# Changing a minibinder against a DUF2199 domain-containing protein

The target was a DUF2199 domain-containing protein.

Target sequence: MGSGSPHAWDLASAAQRDAGELTDDVCFLPDADPDRGTSYFLRGEVALPVLDAGDVTSFSWSVWVLLSGESLELLFEHWDDPDRADRVPPVFGLLASELPYEPSTLDLRAVVHTREPGLVPRIEVERTEGEPHPLAREQAEGITWHRVAELNAAVYGELH

Starting binder: RPERNFTPEEVDSMNRYLEMLLALLLFLLRQKGAPQEAFDYVRRIAERGMSDPNDYPEAAGELKRIYRELIHQ

Predicted structure:
């Protein structure tokens, strides 16, 4: 479940999008103010373990993550490396997708874990030392099938 | 030489990388005000690699070489 573009891309002007790039895997979005530089985004997945599943072991969100240019360059250098999962360390990012959670999922702190070629990165939402965001809690603790049904209904409600 | 058979998954992965490299290069060329010939060249290289998986190593290598030149200017 998820969006084909980062939240910021969807809010950007036509001029910003024309100056940028969006693919299935990456997004480059220049700021409307040219002095503020460019935002770099990477598509990944947030997997929620399903605790009471028979043959289904996770529910996944397709998400976008804001990265530094240096982090994205590191990922590019190894993108087609068959051993990339062993060679690329985890990198820091900020969640750039709005999921049906309260409070908002935008700008949640995340760690990007490179996986073998053919798989998008696994996105780990960091848990704070205080009360964690519900998405981080669900990722760490898992969810039931009933919760999967609720999440699917929430996505359906947003589409309509 | 032995004929190399690629799985659909391998071809998809190679084409996604070429598309990503192309997007990056088009973005950098635009920022540097490069002449149209540079844009046309990188598009042709990417298209060659996507049209025939046996051309992928040369296409990806050339696009990576251009990327390295652009970031060191």
């Amino acid at each position: 479940m998820g969006s084909g573009s980062p939240h910021a891309w969807d809010l950007a002007s036509a001029a910003q999008r024309d100056a940028g790039e969006l693919t299935d895997d990456v997004c480059f979005l220049p700021d409307a103010d040219p002095d503020r530089g460019t935002s770099y985004f990477l598509r990944g997945e947030v997997a929620l373990p399903v605790l009471d599943a028979g043959d289904v072991t996770s529910f996944s969100w397709s998400v976008w993550v804001l990265l530094s240019g240096e982090s994205l360059e590191l990922l590019f250098e190894h993108w087609d490396d068959p051993d990339r999962a062993d060679r690329v360390p985890p990198v820091f990012g900020l969640l750039a997708s709005e999921l049906p959670y309260e409070p908002s999922t935008l700008d949640l702190r995340a760690v990007v874990h490179t996986r073998e070629p053919g798989l998008v990165p696994r996105i780990e939402v960091e848990r704070t030392e205080g009360e964690p965001h519900p998405l981080a809690r669900e990722q760490a603790e898992g969810i039931t099938w009933h919760r999967v049904a609720e999440l699917n209904a929430a996505v359906y409600g947003e589409l309509h | 030489r032995p004929e190399r058979n690629f799985t659909p998954e391998e071809v998809d992965s190679m084409n996604r990388y070429l598309e990503m490299l192309l997007a990056l290069l088009l973005f950098l060329l635009r920022q540097k005000g490069a002449p149209q010939e540079a844009f046309d060249y990188v598009r042709r290289i990417a298209e060659r690699g996507m049209s025939d998986p046996n051309d992928y190593p040369e296409a990806a290598g050339e696009l990576k070489r251009i990327y390295r030149e652009l970031i060191h200017q």

Nothing was measured in a lab: every structure and outcome here is a computed prediction.

## F27V

The first mutant put valine in place of F27, a residue on the binder's first helix that rested against target G20, F28, P30 and T38. With this change, affinity was predicted to increase, and the mutant became the incumbent.

V27 kept target G20 and F28, gave up P30 and T38, and added E21. Binder Q31 gained a hydrogen bond to target T38, so removing the ring may have made room for a polar contact. Farther away, a salt bridge from binder R68 to target E77 appeared, while one from binder K64 to target D80 disappeared.

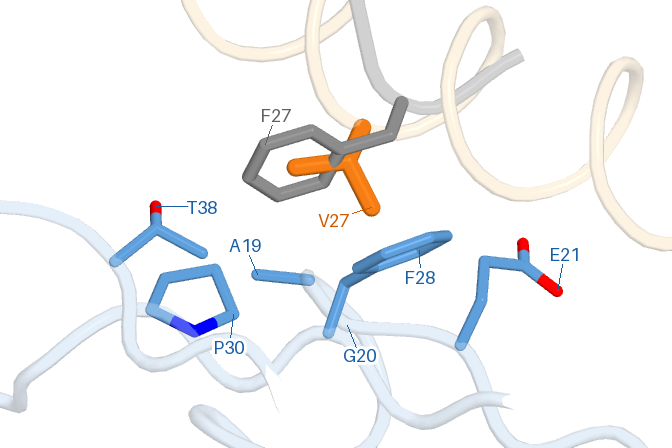
F27V, with the old side chain in gray, the new one in orange, and target residues including G20, F28 and T38 in blue. Each close-up shows one of several predicted models, with close polar atoms joined by dashes; the text counts only contacts that most of the models share.

## R16D

Binder R16, here changed to aspartate, formed a salt bridge with target D25 and lay near the positive target R43. The R16D form was predicted to grip less tightly than the incumbent. D16 placed a negative charge beside target D25, probably turning attraction into repulsion.

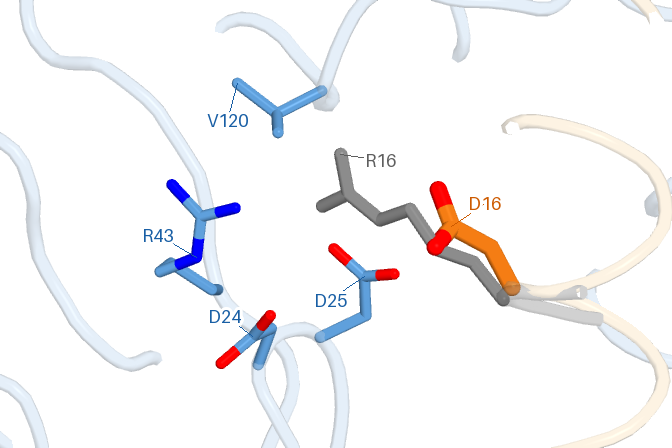
R16D beside target D24, D25 and R43.

## M20E

Glutamate replaced binder M20, which nestled against target V26, F76 and W79. The computed verdict was a badly impaired binder. The mutant could not be placed reliably on the target, plausibly because burying a charge among hydrophobic side chains is costly.

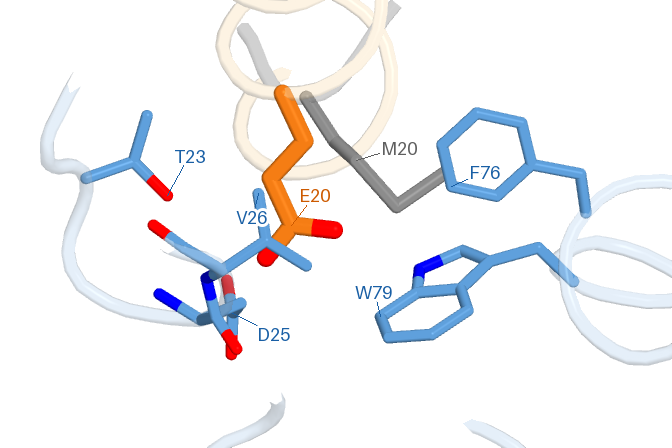
M20E laid onto the incumbent's pose, with target V26, F76 and W79.

## M20W

The same methionine, lying against target V26, F76 and W79, next became tryptophan. With M20W, affinity was expected to fall below the incumbent's.

W20 kept those partners and also reached target F28, L42, L72 and L75. The added contacts do not explain the decline, though a rigid ring may fit this patch less comfortably than flexible methionine.

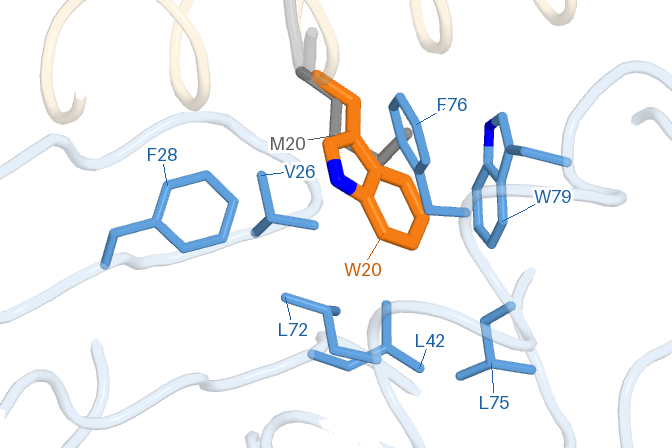
M20W among target V26, F28, L42, L72, L75, F76 and W79.

## R30N

Asparagine replaced binder R30, which hydrogen-bonded to the backbone of target A19 and G20 and formed a salt bridge with target E21. This form was predicted to hold the target far less tightly. No dependable binding arrangement emerged. Short, neutral asparagine probably could supply neither arginine's reach nor its charge.

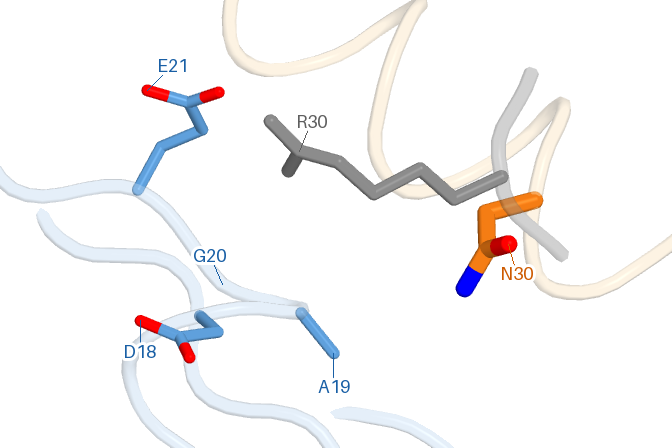
R30N with target D18, A19, G20 and E21.

## E19L

Binder E19, on the first helix, only grazed target T23 and was changed to leucine. The modelled verdict was a roughly equivalent binder, so the incumbent stayed. L19 also just brushed T23, apparently finding little hydrophobic surface to cover.

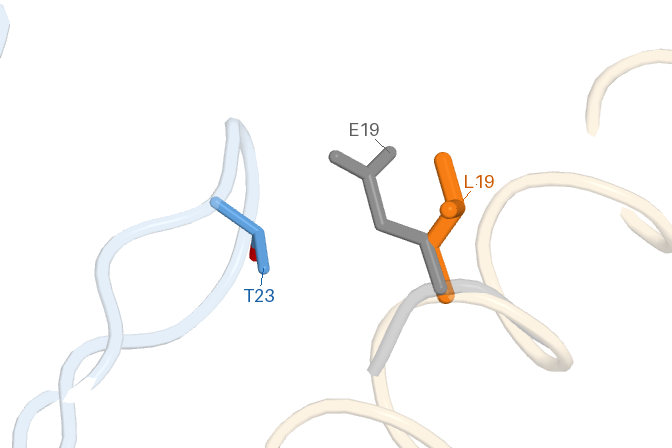
E19L near target T23.

## R16H

Histidine took the place of binder R16, the salt-bridge partner of target D25. With this change, predicted affinity dropped sharply, and the binder's position on the target became uncertain. Histidine is shorter than arginine and mostly uncharged at neutral pH, so it probably could not sustain the pairing.

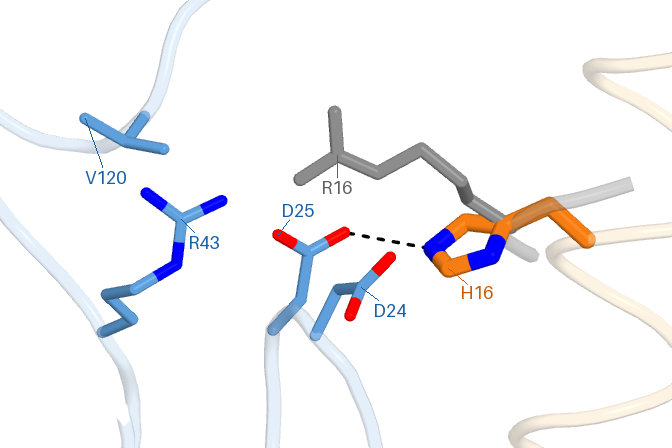
R16H with target D24, D25 and R43.

## L24N

Binder L24, which leaned on the rings of target F28 and F76, became asparagine. The L24N form was expected to grip much more weakly than the incumbent. It yielded no convincing complex. Although similar to leucine in size, asparagine needs hydrogen-bond partners that this aromatic surface probably lacked.

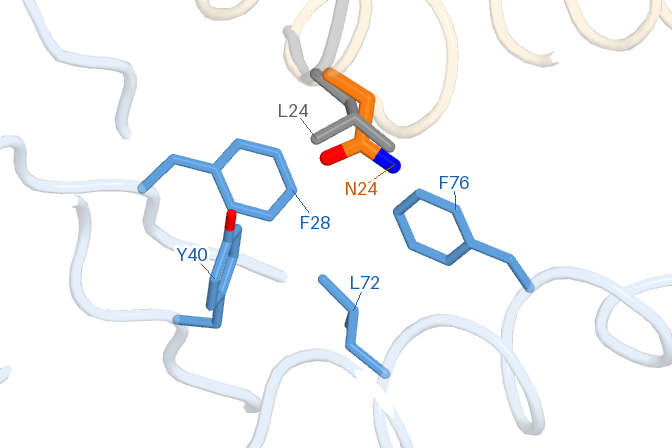
L24N laid onto the incumbent's pose, with target F28, Y40, L72 and F76.

## L26Y

Tyrosine replaced binder L26, a first-helix residue lying against E21 in a target loop. The prediction was an impaired binder. Y26 hardly met E21, suggesting that the larger ring could not settle where leucine had.

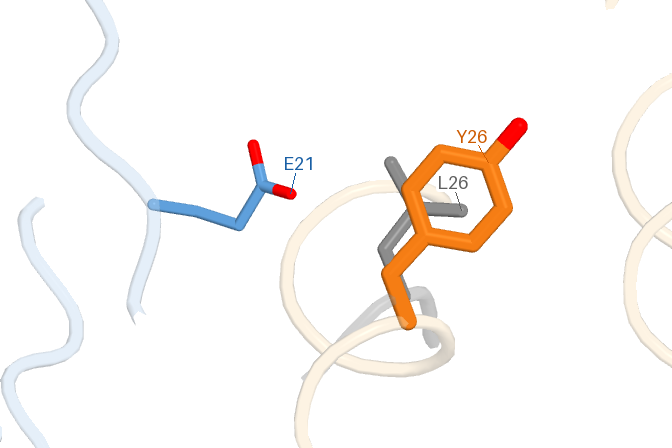
L26Y beside target E21.

## R30Y

This mutant put tyrosine at binder R30, which held target E21 and the backbone of A19 and G20. With R30Y, affinity was predicted to fall steeply, and no trustworthy placement was found. As with asparagine, the likely cost was losing a positive group able to donate several hydrogen bonds.

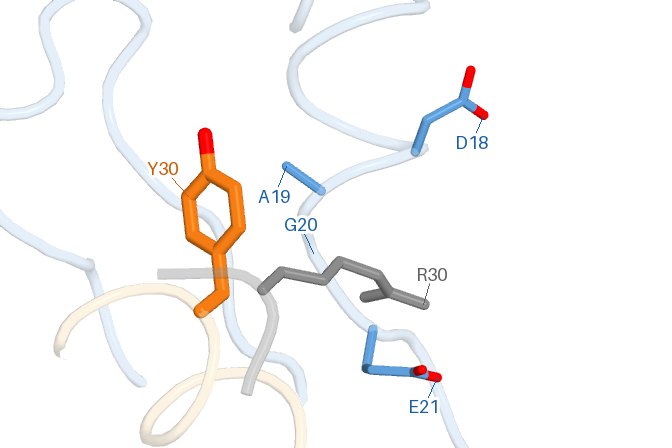
R30Y with target D18, A19, G20 and E21.

## R68K

On the binder's third helix, R68 formed a salt bridge with target E77 and was changed to lysine. This form was predicted to grip about as tightly as the incumbent and was not kept. K68 made the same bridge, so either positive side chain seemed to serve.

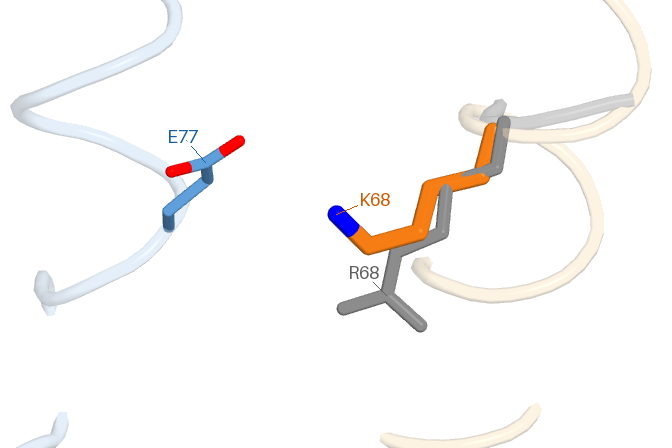
R68K beside target E77.

## Y56N

Asparagine replaced binder Y56, a third-helix residue hydrogen-bonded to target D80. The computed verdict was a weaker binder. N56 had no lasting contact with the target, probably because it was too short to span the gap.

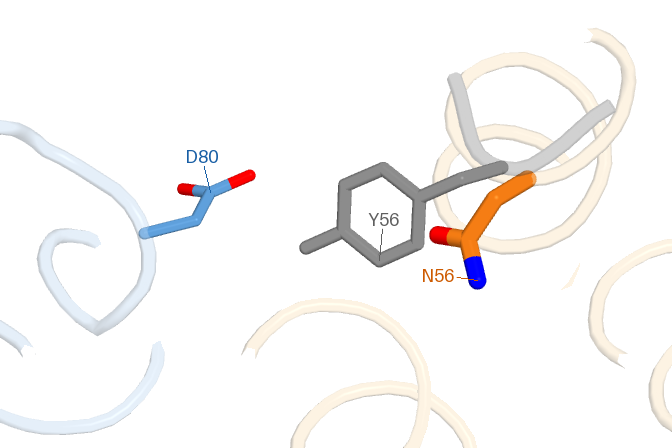
Y56N with target D80.

## E19R

Binder E19, in glancing contact with target T23, had its charge reversed by a change to arginine. Affinity was expected to stay about level, and the incumbent remained.

R19 likewise only skimmed T23. Binder K64 regained its salt bridge with target D80, without evident benefit. Negative, hydrophobic and positive residues had now fared alike at position 19, suggesting that it contributed little.

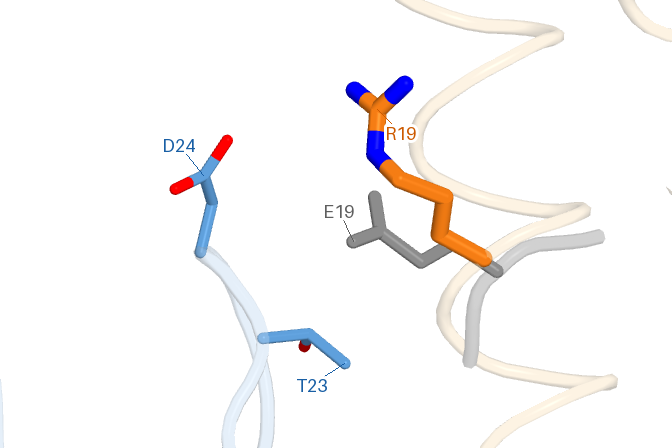
E19R near target T23 and D24.

## Y17K

Lysine replaced binder Y17, which hydrogen-bonded to the backbone of target F76 and lay against target W79 and D80. The Y17K form was predicted to hold on far less tightly, and its docking was unresolved. Even with acidic D80 nearby, a charged chain apparently could not stand in for an aromatic ring.

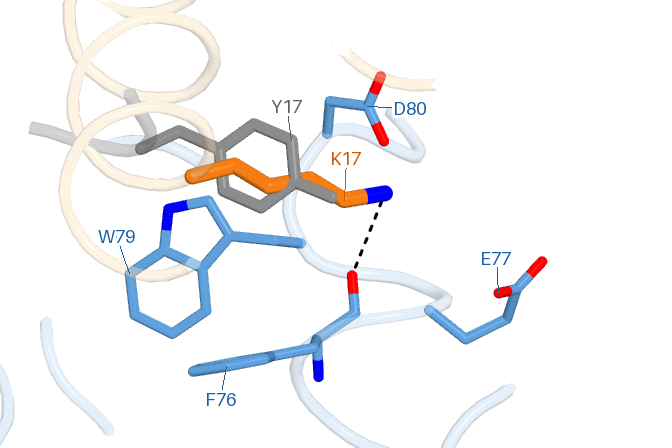
Y17K with target F76, E77, W79 and D80.

## Y17F

Binder Y17 next became phenylalanine, retaining the ring that met target W79 and D80 but not the hydroxyl available to the backbone of F76. The modelled verdict was a greatly improved binder. This mutant, carrying F27V and Y17F, became the incumbent.

F17 sat against target F76 and W79, and binder L21 also reached F76, while binder R68 lost its bridge to target E77. Together with the lysine result, this suggests that the site favored a nonpolar ring. The hydroxyl's hydrogen bond may not have repaid the cost of removing it from water.

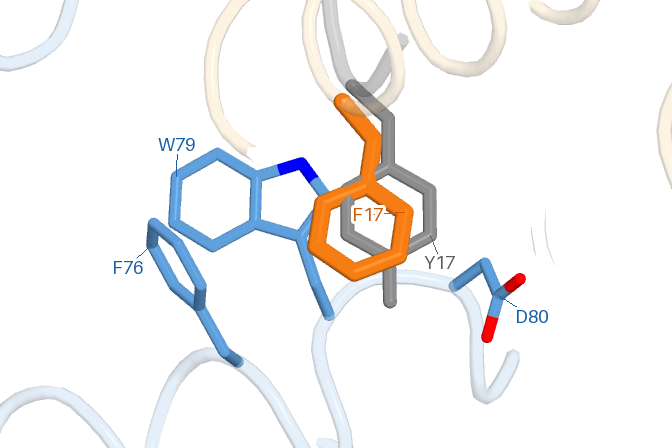
Y17F with target F76, W79 and D80.

## R16H on the Y17F background

Histidine was tried again at binder R16, which still paired with target D25 in the new incumbent. With this change, affinity was predicted to decrease greatly.

This time the contacts could be read: H16 touched D25 and hydrogen-bonded to it. Binder L24 added target Y40 and L72, while binder Y67 lost a hydrogen bond to target E73. A neutral contact with D25 was apparently a poor substitute for the salt bridge.

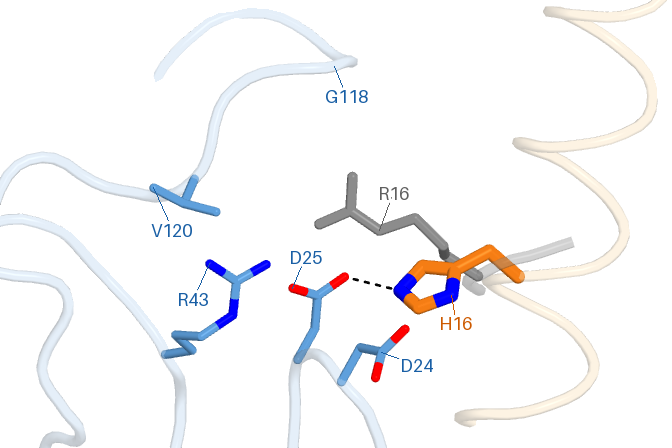
R16H with target D24, D25, R43, G118 and V120.

## R30Y on the Y17F background

Tyrosine was also retried at binder R30, which still engaged target A19, G20 and E21. This form was expected to grip far more loosely than the incumbent. Again no reliable complex emerged, suggesting that F17 could not make up for arginine's polar contacts.

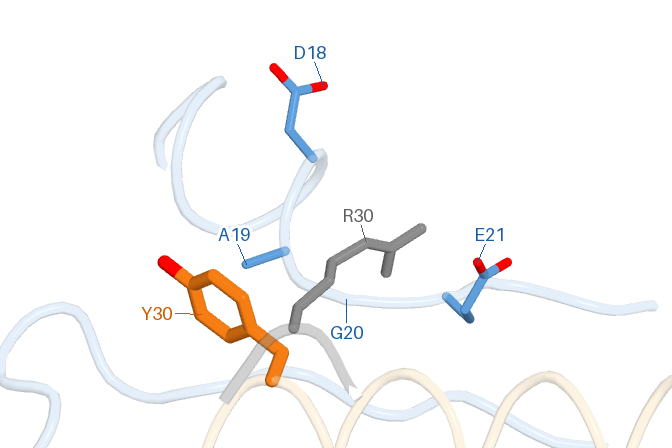
R30Y beside target D18, A19, G20 and E21.

## Y67M

Methionine replaced binder Y67, which touched target E73 from the third helix and hydrogen-bonded to it. The prediction was an improved binder, and it became the incumbent.

M67 lay along target E73, F76 and E77, its flexible chain perhaps following that helix better than a ring could. Binder L24 gained target Y40 and L72, and binder V27 gained target P30. Meanwhile, binder A23 lost contact with target F28, and binder R16 lost both its bridge to target D25 and its closeness to target R43.

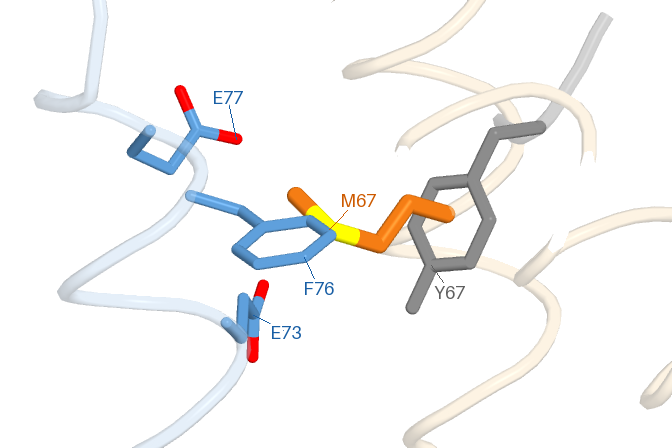
Y67M with target E73, F76 and E77.

## F27V, Y17F and Y67M together

The best design carried these three changes. It ranked far above the start, with a confidently predicted interface.

Final binder: RPERNFTPEEVDSMNRFLEMLLALLLVLLRQKGAPQEAFDYVRRIAERGMSDPNDYPEAAGELKRIMRELIHQ

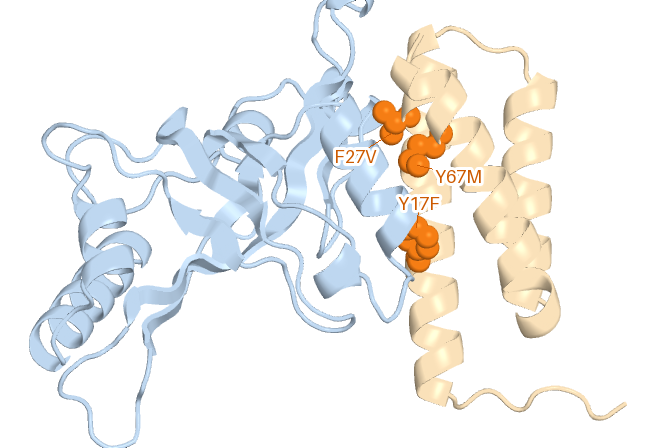
The final complex, with the target in pale blue, the binder in pale orange and side chains that differ from the start as orange spheres.

## What this target wants from a binder

The predictions favored a nonpolar face on the binder's first helix, covering target V26, F28, F76 and W79. That meant phenylalanine at 17, flexible methionine at 20, leucine at 24 and compact valine at 27. On the third helix, methionine at 67 extended the cover over target F76.

Around that core, they favored long polar side chains facing acidic target residues. Binder position 30 did best as arginine, which engaged target E21 in earlier designs and D18 in the final one, and position 56 as tyrosine, reaching target D80. Arginine also beat aspartate and histidine at 16, although its salt bridge was absent from the final model. Position 68 accepted arginine or lysine, and 19 tolerated everything tried.

The predictions argued against putting charged or polar residues into the core at binder positions 17, 20 and 24, replacing R16 or R30, and shortening Y56. They also disfavored bulky rings at 20, 26 and 27, even where the ring touched more of the target.